Tuning a minibinder against a Nostocales histidine kinase

The surface covered by this binder, on a histidine kinase from Nostocales, was a largely nonpolar stretch of helices, edged by charged residues and an N-terminal loop. The binder was a helical miniprotein of 87 residues. All structures and binding outcomes here came from computation, and none was measured.

Target sequence, possibly a single domain: MNNLSTKDLNRLRSQAKIIMNRVEIFIETYLLEAPPDENLINEALQEIIKATNSLTAAASKMKTAETAHKLNG

Starting binder: PSEGEEVKDPELRRAAEEFIAAAKRFFDALDELIERLRPYSEEPAVILAREVIAERYTPLLRKYLGGPRPERMIRIYRELIREYEAQ

The predicted pose of the binder on its target:
């Protein structure tokens, strides 16, 4: 069973945002300079986009739940 | 004694667990991209491997995303970087 602390959770959210921003810059750099022309690479890029959207949505749900908990207290 | 900062609200706990699962999926997708880039373009694969190692395998992330796979991937990435830089 994972012991989830609010302090660690906030840190995870911040770290995930940093990682996503850096990966975005990497993708933009290699799309502009020498974009891959391979189906397997494009599939992996789509998986990253999908995973990024899921992570962003989960972070929003956490923020909403956090806000709702505080307001309804 | 309890863990003073533990997430106990059911809605927040569920959302946090979804976030952790999504983070794991994101790192798995990064691993896959690095693996597919290697035979096509070694330099981009090395650059991305550096970002994954340098930025994201902190004690905090290992605590929540942990397990043997992340540590194995770190070793693989370090070897990839080392070989590329040795020319």
């Amino acid at each position: 069973m994972n012991n989830l602390s609010t302090k660690d959770l906030n840190r995870l959210r911040s770290q995930a945002k940093i990682i996503m921003n850096r990966v975005e810059i990497f993708i933009e750099t290699y799309l502009l300079e020498a974009p891959p022309d391979e189906n397997l690479i494009n599939e992996a890029l789509q998986e990253i986009i999908k995973a990024t959207n899921s992570l962003t949505a989960a972070a929003s749900k956490m923020k909403t739940a956090e806000t709702a908990h505080k307001l309804n207290g | 004694p309890s863990e003073g900062e533990e997430v106990k609200d059911p809605e927040l706990r569920r959302a946090a667990e979804e976030f952790i699962a999504a983070a794991k999926r994101f790192f798995d997708a990064l691993d896959e991209l690095i693996e597919r880039l290697r035979p096509y373009s070694e330099e981009p694969a090395v650059i991305l491997a550096r970002e994954v190692i340098a930025e994201r395998y902190t004690p905090l992330l290992r605590k929540y995303l942990g397990g043997p796979r992340p540590e194995r991937m770190i070793r693989i990435y370090r070897e990839l970087i080392r070989e590329y830089e040795a020319q």

Each mutant was built from, and compared with, the parent sequence, meaning the best design up to that point. Its swaps were carried forward only if it became the new parent.

E6N left the binder with about the same predicted affinity. In the binder's N-terminal loop, glutamate and asparagine alike only grazed target N3, L4 and S5, so the charge seemed dispensable.

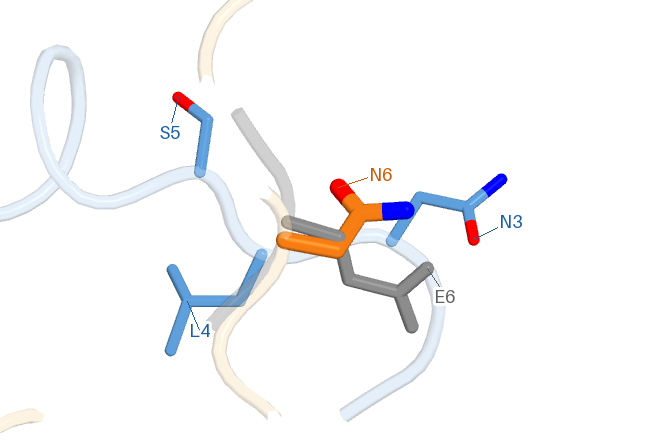
E6N beside target N3, L4 and S5, with the old side chain gray, the new one orange and target residues blue. Only one of the repeated predictions is pictured each time, with dashes for its possible hydrogen bonds; the text counts only contacts that most of the models share.

A15I greatly weakened predicted binding. The alanine, in binder helix 1, had rested against target K61 and M62, and the mutant could not be placed reliably. A branched side chain was probably too bulky for that space.

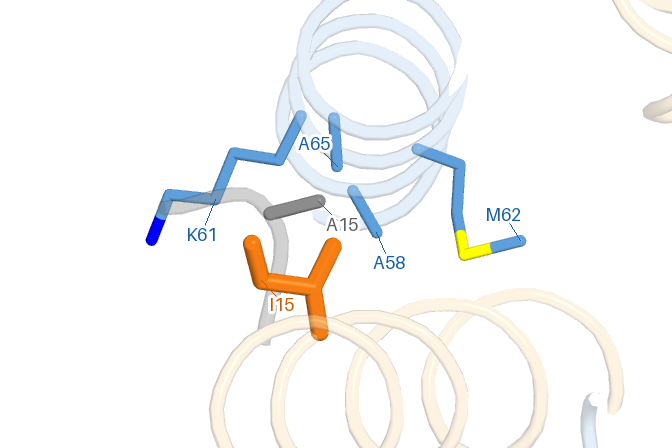
A15I with target A58, K61, M62 and A65.

According to the prediction, L30A/P44K/E51I made the binder better at holding the target, and this mutant became the parent sequence. In helix 2, K44 kept proline's contacts with target F26 and Y30 and added a hydrogen bond to the Y30 backbone. Binder I51 gave up a salt bridge to target R22 but lay against both R22 and F26. In helix 1, A30 lost leucine's contact with target V23, and nearby packing rearranged. Better coverage of the target's aromatic patch may have helped, but no swap could be credited alone.

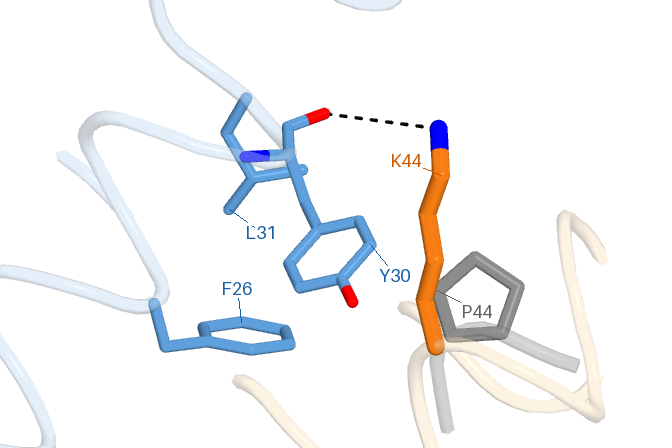
P44K with target F26, Y30 and L31.

For A22E/E79R, the computed verdict was stabilizing for binding, and both swaps entered the parent sequence. In helix 1, E22 reached target A58 as well as L55, presumably through its longer carbon stem, and binder V7 gained contact with target L9. Position 79, in helix 4, made no lasting target contact either way. The contacts pointed toward E22, though the swaps were not tested apart.

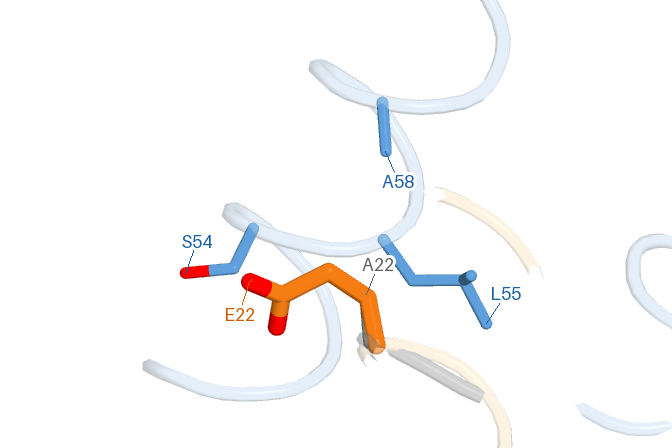
A22E with target S54, L55 and A58.

What E3D did to predicted binding was leave it essentially as it was. Unlike the glutamate, this loop aspartate formed backbone hydrogen bonds with target S5 and K7. The contacts did not explain why these brought no benefit.

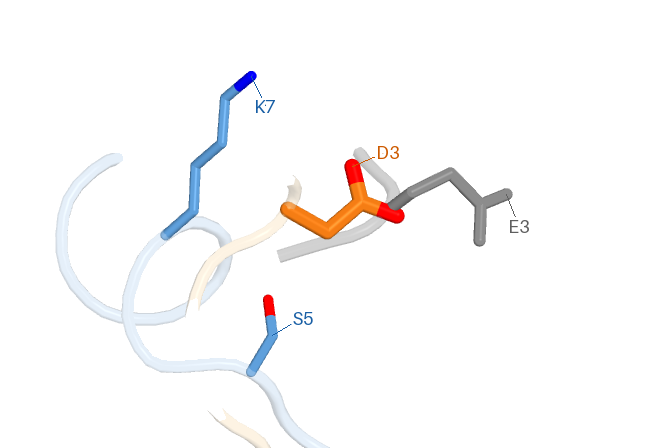
E3D with target S5 and K7.

Carrying K44L, the binder was expected to attach about as firmly. Leucine still lay on target F26 and Y30 but lost the hydrogen bond, while binder R36 and E55 lost their salt bridges to target E43 and R22. Covering the rings may have mattered more than these polar links.

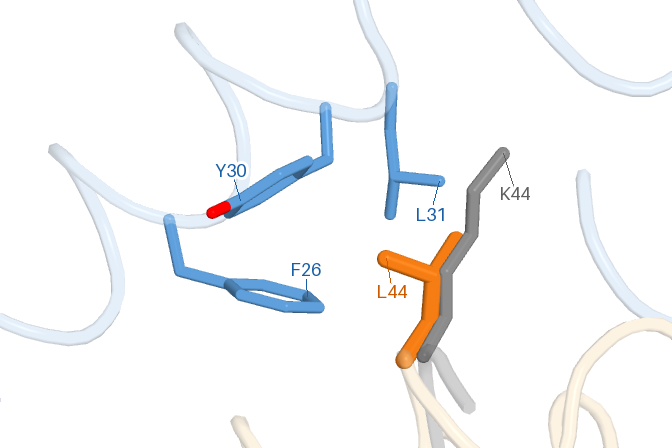
K44L with target F26, Y30 and L31.

E11A left an about equally good binder in the model. Both residues, in helix 1, merely brushed target A65, so trimming the side chain apparently removed little of use.

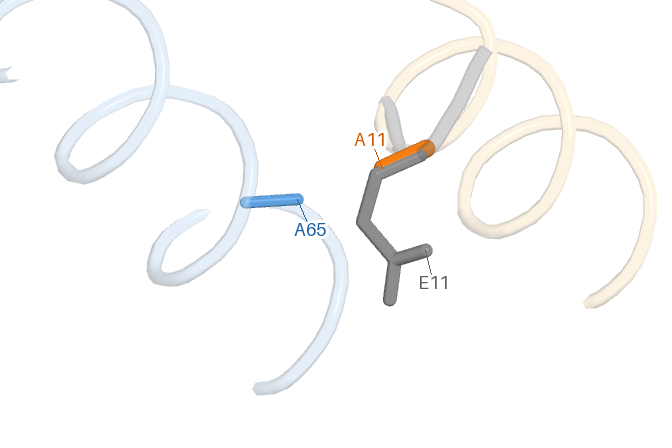
E11A with target A65.

R13Y sharply weakened modelled binding. The helix 1 arginine had leaned on target L4, whereas tyrosine hydrogen-bonded to the backbone of target M1. Binder V7 also lost its packing against target S5, T6 and L9, suggesting that the rigid ring disturbed the fit between the two N-terminal segments.

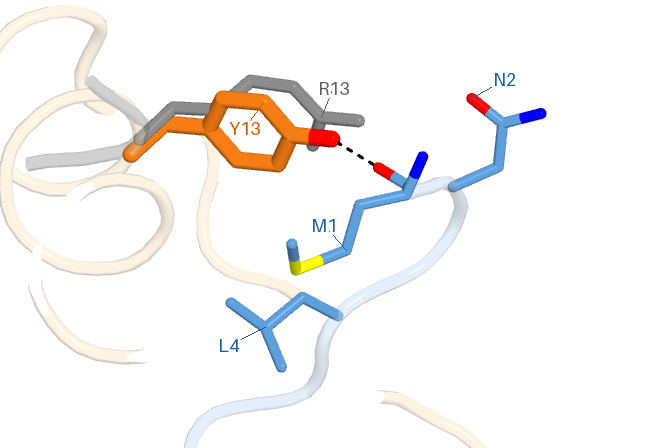
R13Y with target M1, N2 and L4.

In the prediction, R14Y/A16Y made the binder far worse at holding the target. No trustworthy complex emerged. In helix 1, R14 had lacked a steady partner, while A16 had sat against target L9. Crowding at position 16 was the likelier cause, although the pair left that unproven.

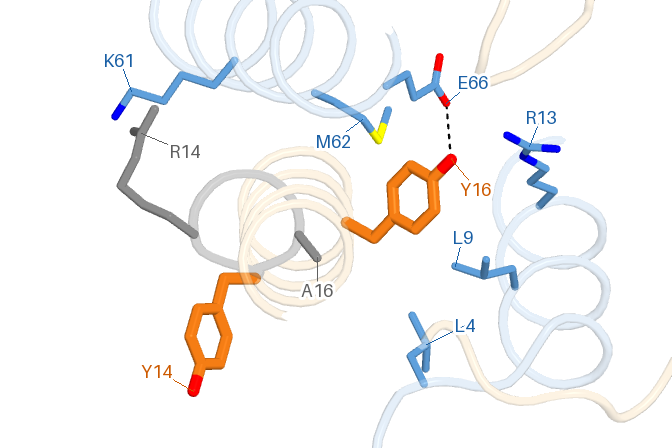
R14Y/A16Y with target L4, L9, R13, K61, M62 and E66.

For R14K, the computed verdict was roughly neutral for binding. The swap preserved the positive charge, and neither side chain engaged the target consistently.

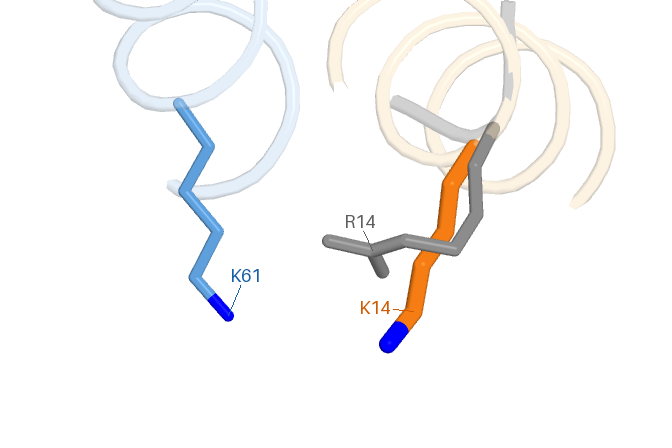
R14K with target K61.

The predicted effect of A15E/I20L/E22D was to weaken binding severely. These helix 1 positions had touched target M62, L12 and the L55–A58 pair, respectively, and the mutant had no dependable placement. Glutamate may have overfilled position 15, as isoleucine seemed to, but the reshaped residue 20 or shorter residue 22 could also have contributed.

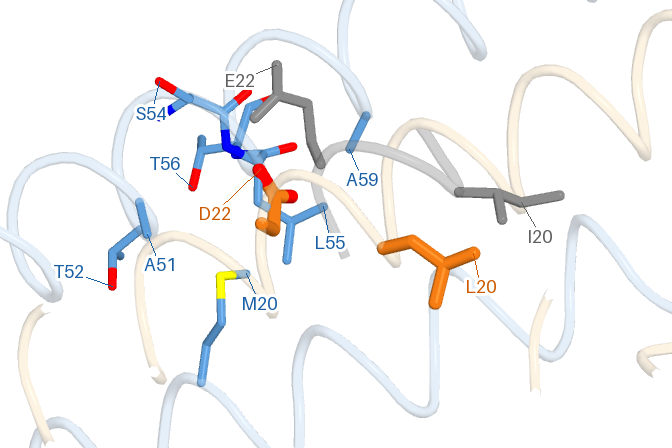
I20L/E22D laid onto the parent's pose, with nearby target residues including M20, S54 and L55.

With L48R/Y64L, the binder was expected to attach far less firmly, and its position became uncertain. L48, in helix 2, had covered target V23 and F26, a greasy surface poorly suited to a charge. Y64, in helix 3, had nestled among target M1, L4, D8 and L12 and hydrogen-bonded to D8, which a leucine side chain cannot do. Either swap could have caused the loss.

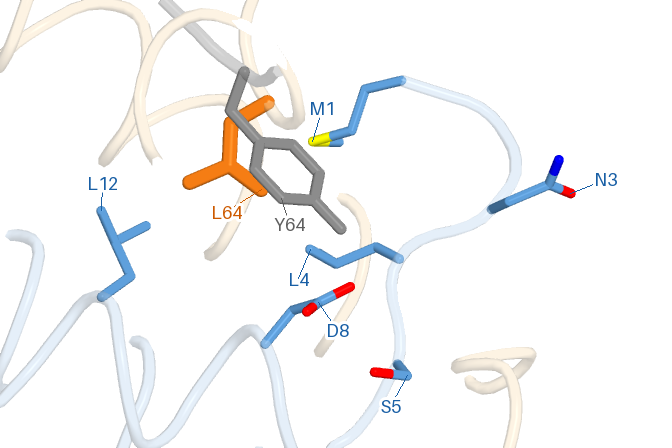
Y64L with target M1, N3, L4, S5, D8 and L12.

E22D/F26I/Y40A left a much weaker predicted binder, without a convincing bound arrangement. Along helix 1, binder F26 had spanned target I19, M20, V23, I48, A51 and L55, while Y40 had met target P36 and I41, and E22 target L55 and A58. All three swaps shrank side chains and plausibly left gaps, though their shares could not be separated.

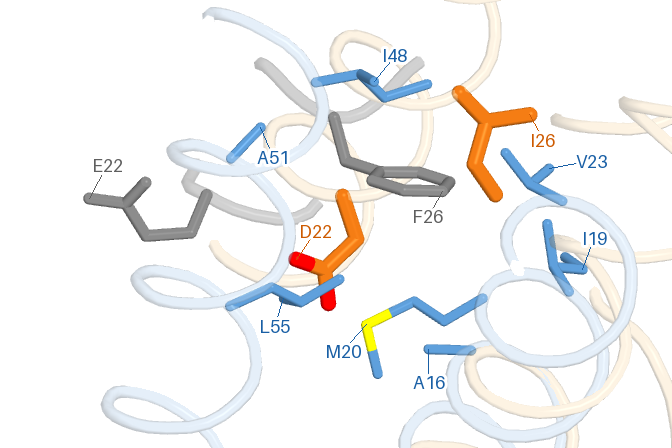
E22D/F26I laid onto the parent's pose, with target residues including I19, M20, V23, I48 and L55.

L12Y/Y40I greatly weakened computed binding, and the mutant could not be positioned with confidence. At opposite ends of helix 1, binder L12 had fitted against target A65 and E66, and Y40 against target P36 and I41. Extra bulk at the first site, loss of the ring at the second, or both may have been responsible.

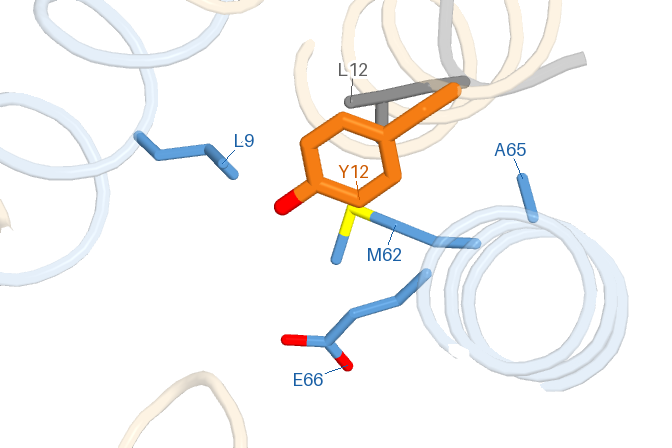
L12Y with target L9, M62, A65 and E66.

According to the model, V7Q made the binder far worse at holding the target. The loop valine had tucked against target L4, S5, T6 and L9, with a backbone hydrogen bond to L4. Glutamine only skimmed them and lost that bond, and the salt bridges from binder E18 and R36 to target K61 and E43 disappeared too. A compact nonpolar residue seemed to pin this loop in place.

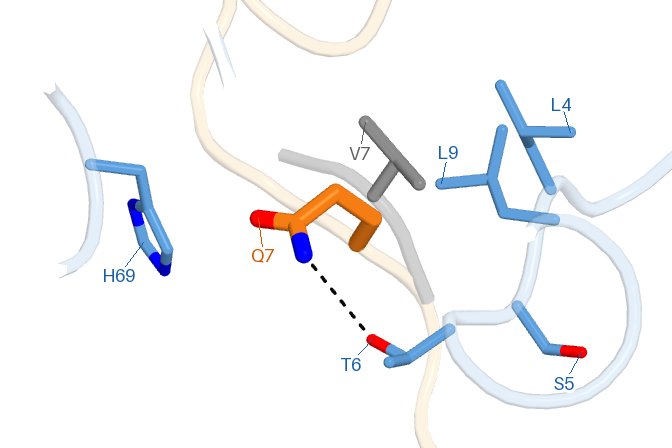
V7Q with target L4, S5, T6, L9 and H69.

For L61F, the predicted verdict was stabilizing for binding, and the mutant became the parent sequence. In helix 3, leucine had contacted target Q15, while phenylalanine reached target L12 as well. The larger ring probably filled spare room beside that nonpolar side chain.

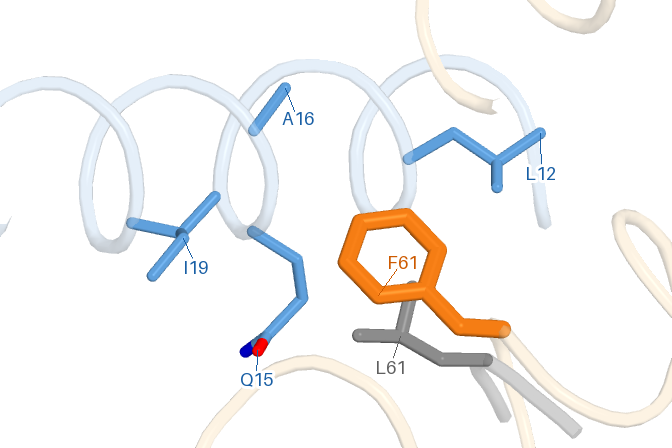
L61F with target L12, Q15, A16 and I19.

What E17D/L33E did to predicted binding was weaken it greatly. In helix 1, position 17 had no stable target contact before or after, while E33 put a charge against target A44, where leucine had been. The binder shifted, gaining some contacts elsewhere, but its F26 and A29 came off target I48. Charge on a nonpolar patch was a likely cause, though aspartate is also a poorer helix former than glutamate.

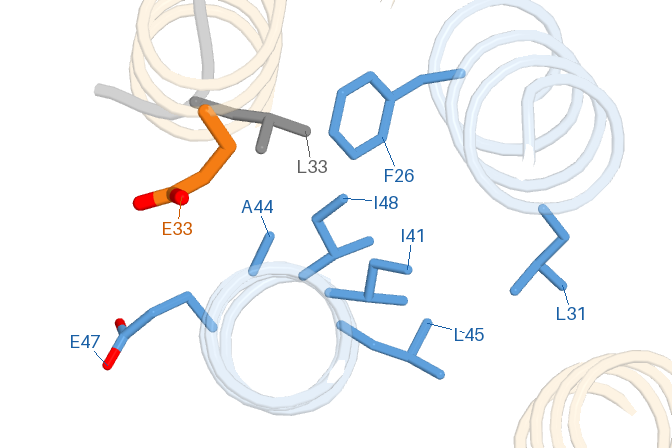
L33E with target residues including I41, A44, L45 and I48.

The best design overall was A22E/L30A/P44K/E51I/L61F/E79R, predicted to bind far better than the start and with a confidently modelled interface.

Final binder: PSEGEEVKDPELRRAAEEFIAEAKRFFDAADELIERLRPYSEEKAVILARIVIAERYTPLFRKYLGGPRPERMIRIYRRLIREYEAQ

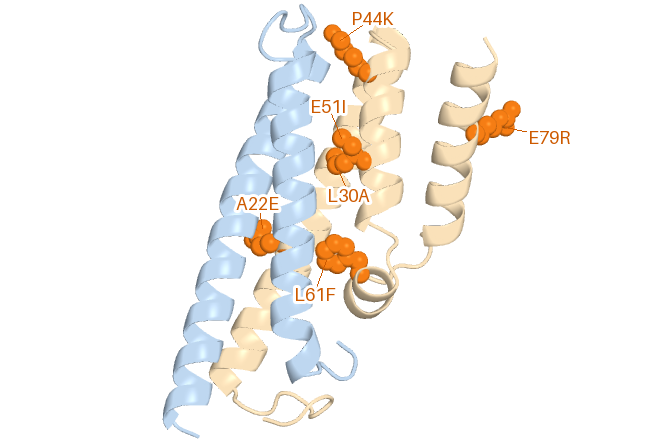
The final complex, with the target pale blue, the binder pale orange and side chains that differ from the start as orange spheres.

The predictions favored a broad nonpolar face with side chains sized to each site. Binder F19 and F26 spanned the target's helices, flanked by L12, L33, L37 and Y40. Binder K44, I47 and L48 covered target F26, with leucine serving about as well at 44. Binder F61 and Y64 met target L12, and the ring at 61 was the only gain traced to a single swap. Around this face, binder E18, E55 and K63 paired with target K61, R22 and D8.

The predictions also favored keeping a compact valine at binder position 7, arginine over tyrosine at 13, and a small alanine at 15. Less certainly, since the swaps came in groups, they argued against bulk at 12 or 16, charge at 33 or 48, and removal of the rings at 26, 40 or 64. Peripheral positions 3, 6, 11 and 14 tolerated mild swaps but offered no predicted gain.